Mutations in a nanobody modeled against sodium/calcium exchanger regulatory protein 1-like 3

A loop aspartate, met by aromatic side chains of the starting nanobody, is the most distinctive residue of this site on sodium/calcium exchanger regulatory protein 1-like 3 from Pleocyemata. The site also includes a greasy helical surface and strands bearing arginines. All structures and binding outcomes here are computed predictions, and none has been measured.

Target: MVQFNGTYKMEKNENLEALLEVMEVGMIMRKIALMTKPKVEVKVDDDDTWTIITHGLRRTVTWKFSLGEEKEFTSLDGNKFKASFTLEGDKLIRHNNGGNEAQLDFVREFTDYGIIQHITHRPTGTKCTRTFKRV

Starting nanobody: QVKLQESGGGLVQPGGSLRLSCASSVPNFGSFIFGWYRQAPGKQRELVAGILDEENSHYADSVKGRFTISRDDAKNTVFLQMNSLTTEDTAVYYCNALNLYSDSIYQYWGQGTQVTVSS

Structure prediction before any mutation:
Amino acid sequence: MVQFNGTYKMEKNENLEALLEVMEVGMIMRKIALMTKPKVEVKVDDDDTWTIITHGLRRTVTWKFSLGEEKEFTSLDGNKFKASFTLEGDKLIRHNNGGNEAQLDFVREFTDYGIIQHITHRPTGTKCTRTFKRV
Amino acid sequence: QVKLQESGGGLVQPGGSLRLSCASSVPNFGSFIFGWYRQAPGKQRELVAGILDEENSHYADSVKGRFTISRDDAKNTVFLQMNSLTTEDTAVYYCNALNLYSDSIYQYWGQGTQVTVSS
């Protein structure tokens, strides 16, 4: 039985550089990106309300939602988007709702070790994973 | 919306200097990695410098020792100091912001500023 609640720290990227390359990110920026280590906090309340706090370099973003609920969220870059989240087993799946052809799909898989974030670039099918360790 | 606006381009003689600025309206400026790219006519866009923080900056070999990238988080501005310019540095220079800190990966581009190195 996987526990969702916790604090998770970025530990490892697999194929992130290939994903960034198809997004036309230059090599120096790709190498710098591999040095970043974000932190995420997850809390699921008794009423199944989710809180996800993402810690960037100097700022945090808090998302609060119920599964299946369409809401407007603000990302770390200040962009607003509409999405809903579903849980399929141990996988939290983001469903973007509304107009923007988001090029990336995101799935957070909770494991005993932490979170495996699965990212797919839709136009090319390029996939990467980002592994966060439970701390 | 994320908005990047470059300034400081222009015409300069070989051996001269220019300082490019990139003003950013992103609310979480400190969460971004910034880079300067350039594109000369008929060539592919190339990265010339990138910066994570004040202690972590990296440069293409063609500009090492001549260009310095810096960021001023209090002013939400990224700079590129360009010294000892040659005609090979003539290009449109673009500011770029990259964010990896959530379940999103976003990249933003400025509109570019022209740098022309000519006698």
């Amino acid at each position: 039985m996987v526990q969702f609640n916790g604090t998770y720290k970025m530990e490892k990227n697999e194929n992130l550089e290939a994903l960034l390359e198809v997004m036309e990110v230059g090599m120096i920026m790709r190498k710098i990106a591999l040095m970043t280590k974000p932190k995420v906090e997850v809390k699921v309340d008794d009423d199944d309300t989710w809180t996800i706090i993402t810690h960037g370099l100097r700022r945090t973003v808090t998302w609060k939602f119920s599964l299946g609920e369409e809401k407007e969220f603000t990302s770390l870059d200040g962009n607003k988007f509409k999405a809903s989240f579903t849980l399929e087993g141990d996988k939290l799946i983001r469903h973007n709702n509304g107009g923007n052809e988001a090029q990336l799909d995101f799935v957070r898989e909770f494991t005993d070790y932490g979170i495996i974030q699965h990212i797919t670039h839709r136009p090319t099918g390029t996939k990467c994973t980002r592994t966060f360790k439970r701390v | 919306q994320v908005k990047l606006q470059e300034s400081g381009g222009g015409l300069v003689q070989p051996g001269g200097s220019l300082r490019l600025s990139c003003a950013s309206s992103v609310p979480n400026f400190g969460s971004f990695i910034f880079g300067w790219y350039r594109q000369a006519p008929g060539k592919q866009r190339e990265l010339v410098a990138g910066i994570l923080d004040e202690e972590n900056s990296h440069y293409a070999d063609s500009v090492k020792g001549r260009f310095t990238i810096s960021r001023d988080d209090a002013k939400n501005t990224v700079f590129l100091q360009m010294n000892s310019l040659t005609t090979e540095d003539t290009a449109v220079y673009y500011c770029n912001a990259l964010n990896l800190y959530s379940d999103s990966i976003y990249q933003y581009w400025g509109q570019g500023t022209q740098v022309t190195v000519s006698s």

Numbering runs sequentially along each chain, without an antibody scheme. Mutations are always in the binder, and each mutant is compared with the working design, the best so far.

1. Consider Leu52Ile in CDR2, which leaves predicted binding about the same. Leucine packs against target Ile32, and isoleucine also reaches target Met35 and Leu57, while binder Leu47 loses target Gly26. Either hydrophobic isomer seems to suit this patch. Leucine stays.

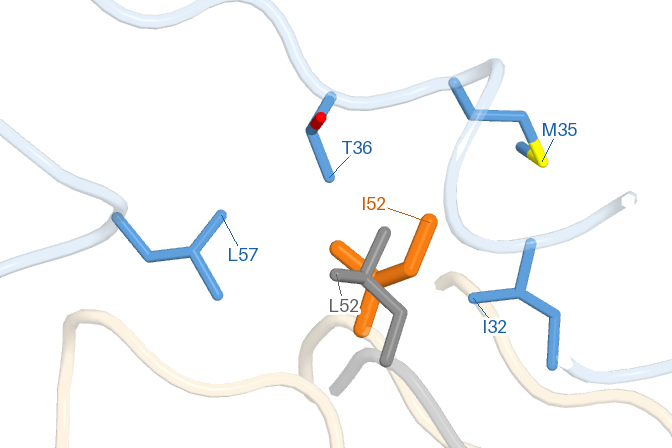
Leu52Ile beside target Ile32, Met35, Thr36 and Leu57, with the old side chain gray, the new one orange and target residues blue. Each close-up shows one of several predicted models, with close polar atoms joined by dashes; some don't hold up in repeat predictions, and the text doesn't count them.

2. When His58Gly is applied in CDR2, predicted binding strengthens greatly. Histidine rests on target Ile28 and Ile32, which glycine only grazes. Elsewhere, binder Pro27 and Ser31 gain hydrogen bonds to target Arg59 and Leu57, although binder Tyr108 loses one to target Asn79. Removing a bulky polar ring from the greasy helix may let the nanobody settle better. This becomes the working design.

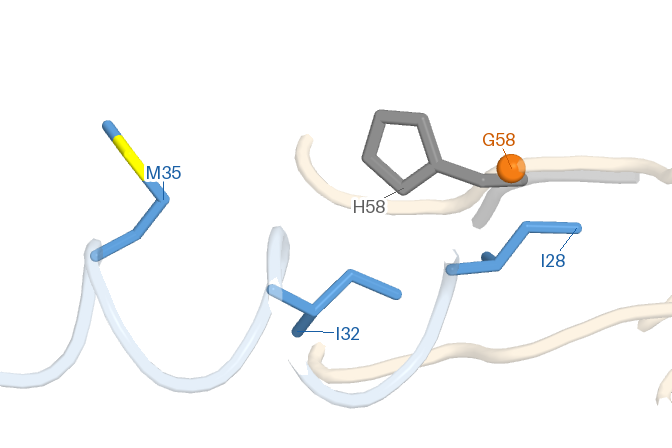
His58Gly with target Ile28, Ile32 and Met35.

3. Modeling suggests that Phe34Tyr/Leu52Val, in CDR1 and CDR2, loosens binding severely. Beforehand, Phe34 skims target Met29 and Leu52 packs against target Ile32 and Thr36. The mutant cannot be placed reliably, so the added hydroxyl and the shorter side chain both remain possible causes. Neither is kept.

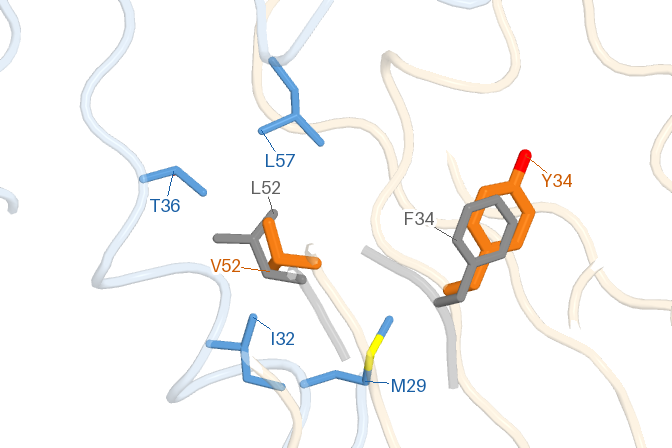
Phe34Tyr/Leu52Val with target Met29, Ile32, Thr36 and Leu57.

4. In this model, Ile33His in CDR1 leaves the nanobody far worse at binding. Isoleucine nestles among target Met29, Ile32, Ala33 and Thr36, whereas histidine yields no trustworthy complex. A polar ring probably fits this largely nonpolar surface poorly. Isoleucine stays.

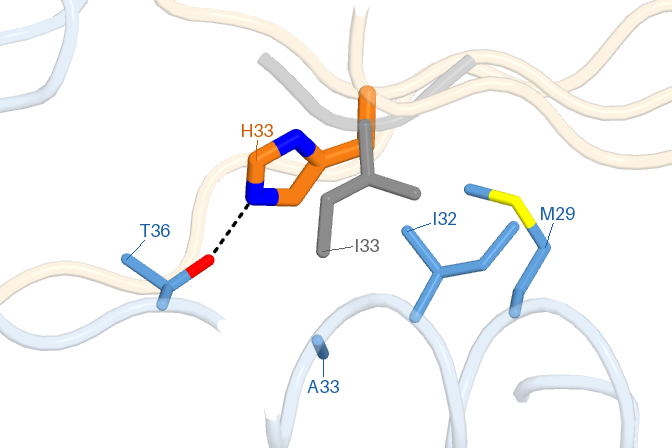
Ile33His with target Met29, Ile32, Ala33 and Thr36.

5. Taken as a pair, Asn56Leu/Asn99Leu is predicted to favor binding. In CDR2, Leu56 packs against target Met35, which asparagine only brushed. In CDR3, Leu99 gives up a hydrogen bond to target Asp77 but lies against both it and target Leu76. The backbones of binder Tyr101 and Ser102 gain hydrogen bonds to target Arg130, while the bonds from binder Pro27 and Ser31 lapse. Added hydrophobic contact plausibly outweighs the losses, though neither leucine is tested alone. Both are carried forward.

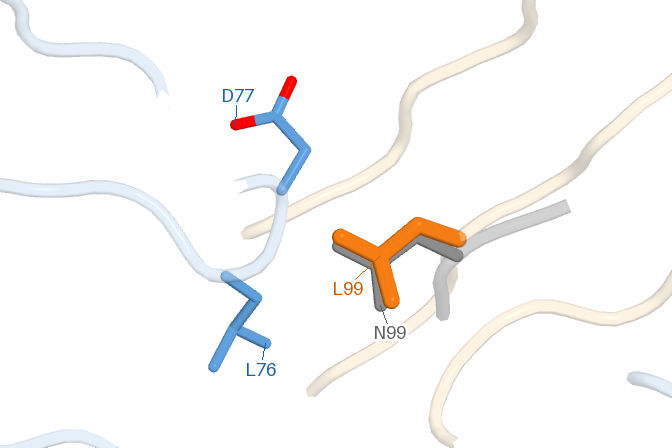
Asn99Leu with target Leu76 and Asp77.

6. Consider Pro27Arg in CDR1, which makes little difference to predicted binding. Proline sits against target Asp77 and Gly78. Arginine merely skims target Leu76 and Asp77 and forms no salt bridge, so a nearby positive charge is apparently not enough. Proline stays.

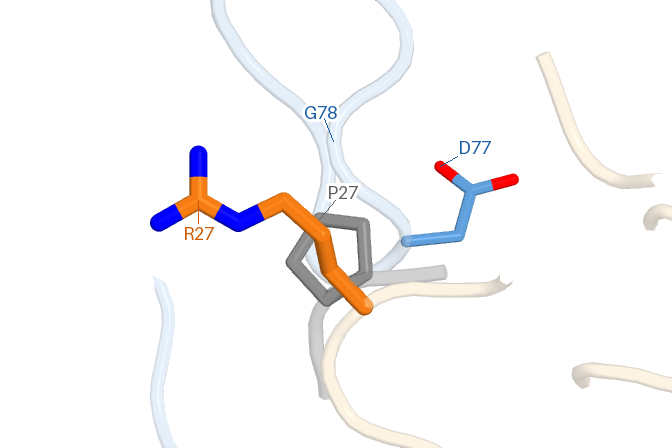
Pro27Arg with target Asp77 and Gly78.

7. With Leu52Ala/Leu56Asp applied in CDR2, binding is expected to weaken sharply. Leu52 packs against target Ile32 and Leu57, and Leu56 against target Met35, but their replacements hardly reach these residues. Lost hydrophobic cover, a carboxylate beside a greasy helix, or both could be responsible. The leucines stay.

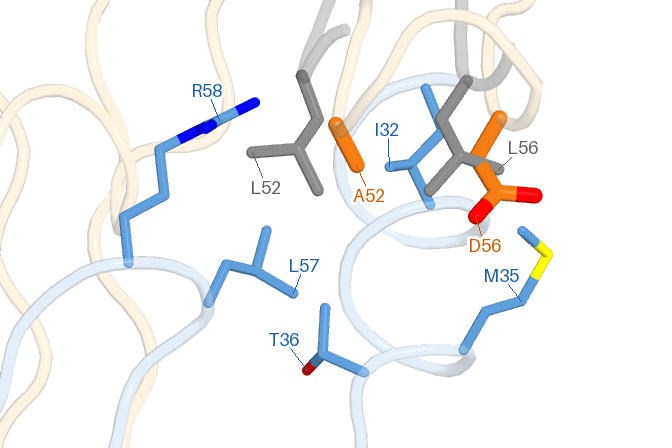
Leu52Ala/Leu56Asp with target Ile32, Met35, Thr36, Leu57 and Arg58.

8. The modeled complex suggests that Ser31Phe/Leu52Gln loosens binding. In CDR1, serine scarcely meets target Arg59, while phenylalanine packs against it and against target Gly56 and Leu76. Glutamine, however, retains little of leucine's contact with target Ile32 and Leu57. A polar residue on this hydrophobic patch may cost more than the ring adds, but the effects are not separated. The pair is dropped.

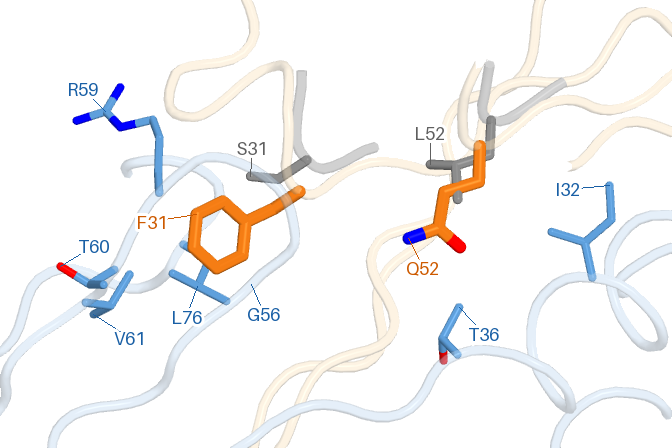
Ser31Phe/Leu52Gln with target Ile32, Thr36, Gly56, Arg59 and Leu76.

9. In this model, Asp103Phe/Ser104Phe in CDR3 leaves the nanobody much worse at binding. Asp103 forms salt bridges with target Arg94 and Arg108, while Ser104 makes only glancing contact. Phe103 packs against target Val40, Ile52, Arg108 and Ile115, and Phe104 against target Trp63 and Glu101. The new packing seems not to repay the lost charge pairing, though crowding by either ring is also possible. Neither is kept.

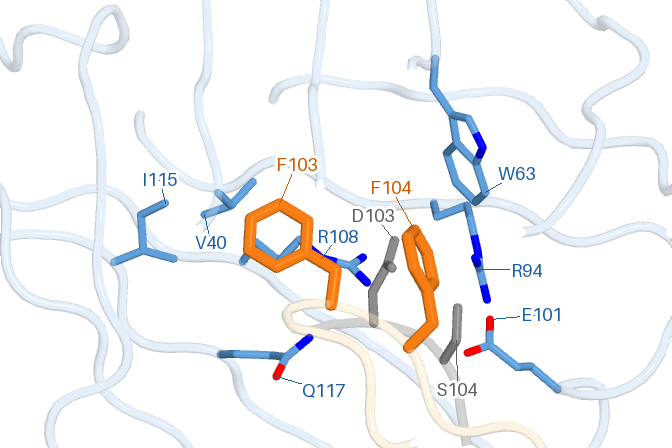
Asp103Phe/Ser104Phe with target Val40, Trp63, Arg94, Glu101, Arg108 and Ile115.

10. Taken on its own, Tyr106Arg in CDR3 is predicted to favor binding. Tyrosine simply rests on target Ser75. Arginine hydrogen-bonds to that serine, forms a salt bridge with target Asp77 and lies against target Asn79. Unlike the arginine tried at binder position 27, it pairs with the carboxylate, which probably explains the gain. It joins the working design.

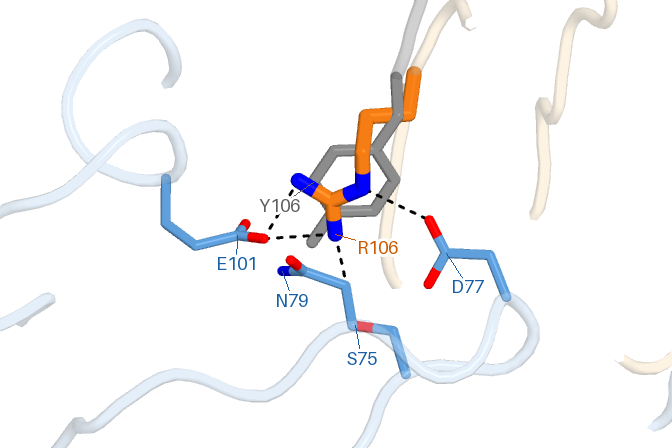
Tyr106Arg with target Ser75, Asp77, Asn79 and Glu101.

11. Consider Tyr59Leu/Ser102Asn, which leaves predicted binding essentially unchanged. Either side chain at CDR2 position 59 only grazes target Ile28. In CDR3, Asn102 preserves serine's hydrogen bonds to target Thr54 and Gln117 and exchanges packing against target Phe132 for Val40 and Thr54, apparently an even trade. The pair is not adopted.

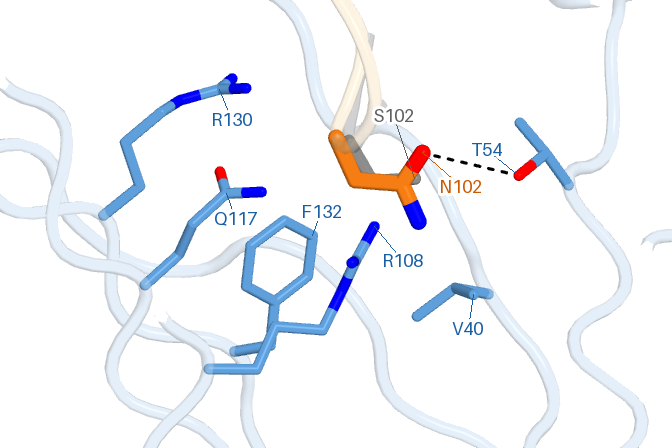
Ser102Asn with target Val40, Thr54, Gln117 and Phe132.

12. When Gly30Tyr is applied in CDR1, modeled binding stays about level. Glycine lies marginally against target Leu57, whereas tyrosine packs against target Arg58, and binder Asp103 gains a hydrogen bond to target Thr54. There is evidently room for a side chain, but the added contacts bring no clear benefit. Glycine stays for this round.

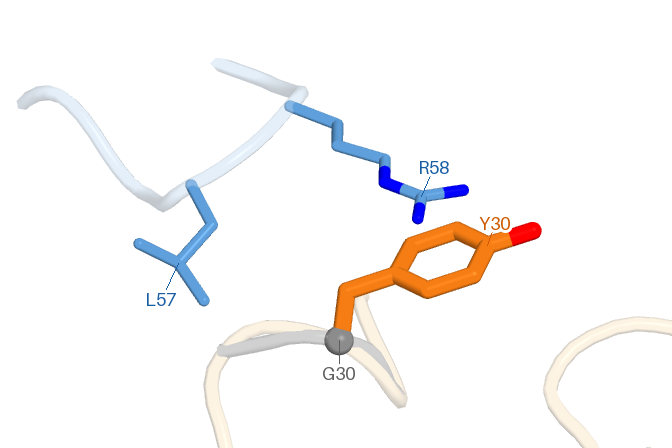
Gly30Tyr with target Leu57 and Arg58.

13. Modeling suggests that Phe34Ser/Asn96Leu, in CDR1 and CDR3, loosens binding. Position 34 remains at the fringe of target Met29, and Leu96 packs against this methionine where asparagine hardly did. However, binder Leu98 loses that same methionine, and binder Tyr37 its packing against target Gly26. Leu96 may displace its neighbor, or removing the phenylalanine may unsettle the nanobody's fold. Both are dropped.

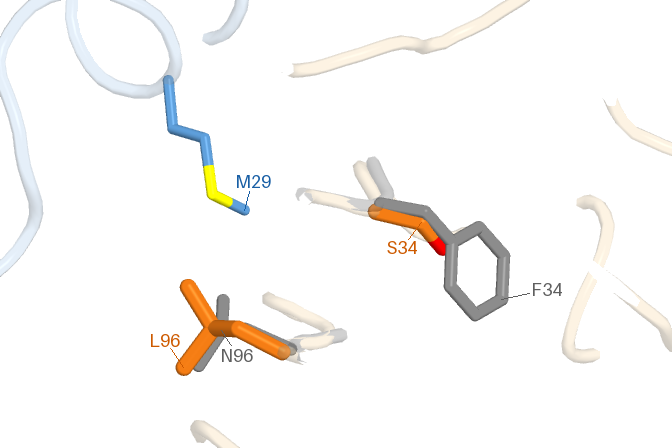
Phe34Ser/Asn96Leu with target Met29.

14. In this model, Gly58Ser/Gln107Asn leaves the nanobody far worse at binding. In CDR2, serine, like glycine, only brushes target Ile28. In CDR3, asparagine keeps glutamine's hydrogen bond to the backbone of target Met23 but no longer reaches target Val25. Binder Leu56 and Leu98 also lose packing against target Ile32 and Met29, respectively. These modest changes do not fully explain so large a drop. The working design stands.

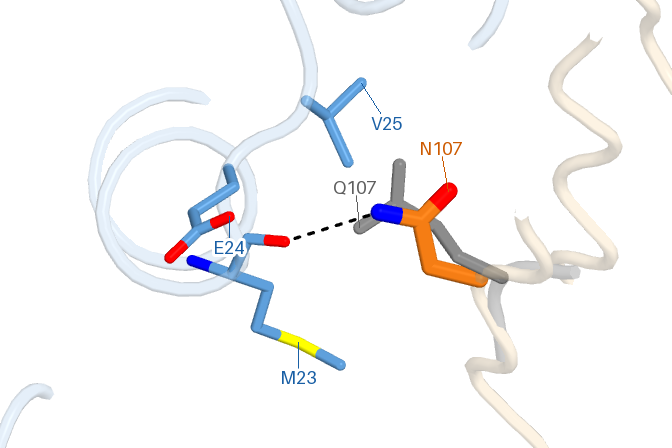
Gln107Asn with target Met23, Glu24 and Val25.

15. Taken alone, Ser104Val in CDR3 appears neutral for predicted binding. Serine skims target Ser75 and Phe106, whereas valine packs against target Trp63 and Ser75. Binder Ser102 meanwhile loses its hydrogen bond to target Thr54 and its contact with target Phe132, perhaps canceling the gain. Serine stays.

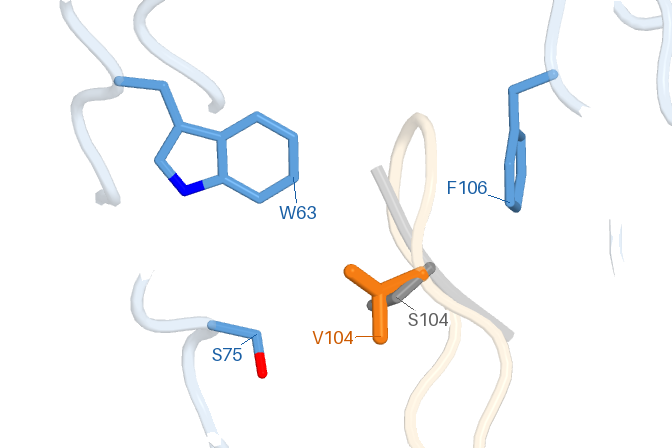
Ser104Val with target Trp63, Ser75 and Phe106.

16. Consider Gly30Glu/Leu100Val, which is predicted to help binding. In CDR1, glutamate packs against target Leu57 and Arg58, where glycine offered almost nothing. In CDR3, valine keeps leucine's contact with target Ala33 but relinquishes target Leu16 and Arg130. Since tyrosine at position 30 also reached target Arg58 without benefit, glutamate's charge may matter, although no salt bridge is modeled. Valine might instead relieve crowding. Both are carried forward.

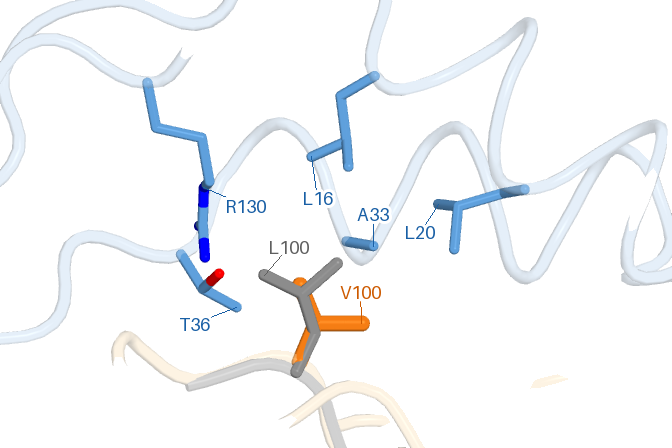
Leu100Val with target Leu16, Leu20, Ala33, Thr36 and Arg130.

The best design overall carries Gly30Glu/Asn56Leu/His58Gly/Asn99Leu/Leu100Val/Tyr106Arg. It is predicted to bind far better than the starting nanobody, and its interface is modeled with confidence.

Final nanobody: QVKLQESGGGLVQPGGSLRLSCASSVPNFESFIFGWYRQAPGKQRELVAGILDEELSGYADSVKGRFTISRDDAKNTVFLQMNSLTTEDTAVYYCNALLVYSDSIRQYWGQGTQVTVSS

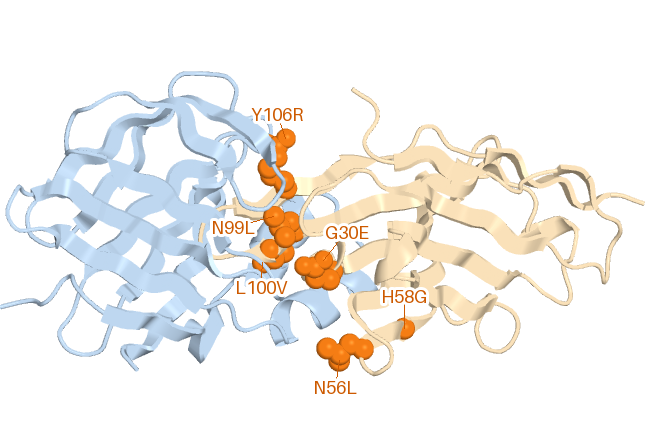
The whole final complex, with the target pale blue, the binder pale orange and side chains that differ from the start as orange spheres.

For this target, the predictions favor hydrophobic cover over the helical surface from Ile28 to Met35, supplied by binder Ile33, Leu47, Leu98, leucine or isoleucine at 52 and probably Leu56. They also favor glycine at binder position 58. Around target Leu76 and Asp77, they favor an arginine at 106 that can pair with the aspartate, alongside binder Phe32, Leu99 and Tyr108. Binder Gln107 anchors to the backbone of target Met23. Asp103 appears worth keeping near target Arg94 and Arg108, although its salt bridges are absent from the final model. Glu30 and Val100 are supported only as a pair.

The predictions argue against histidine at binder position 33 and, from paired mutations only, against small or polar residues at 52, aspartate at 56, replacing Phe34, aromatic rings at 103 and 104, and Ser58 combined with Asn107. Extra contact alone often brings no predicted gain, and the chemistry of the side chain seems to matter more.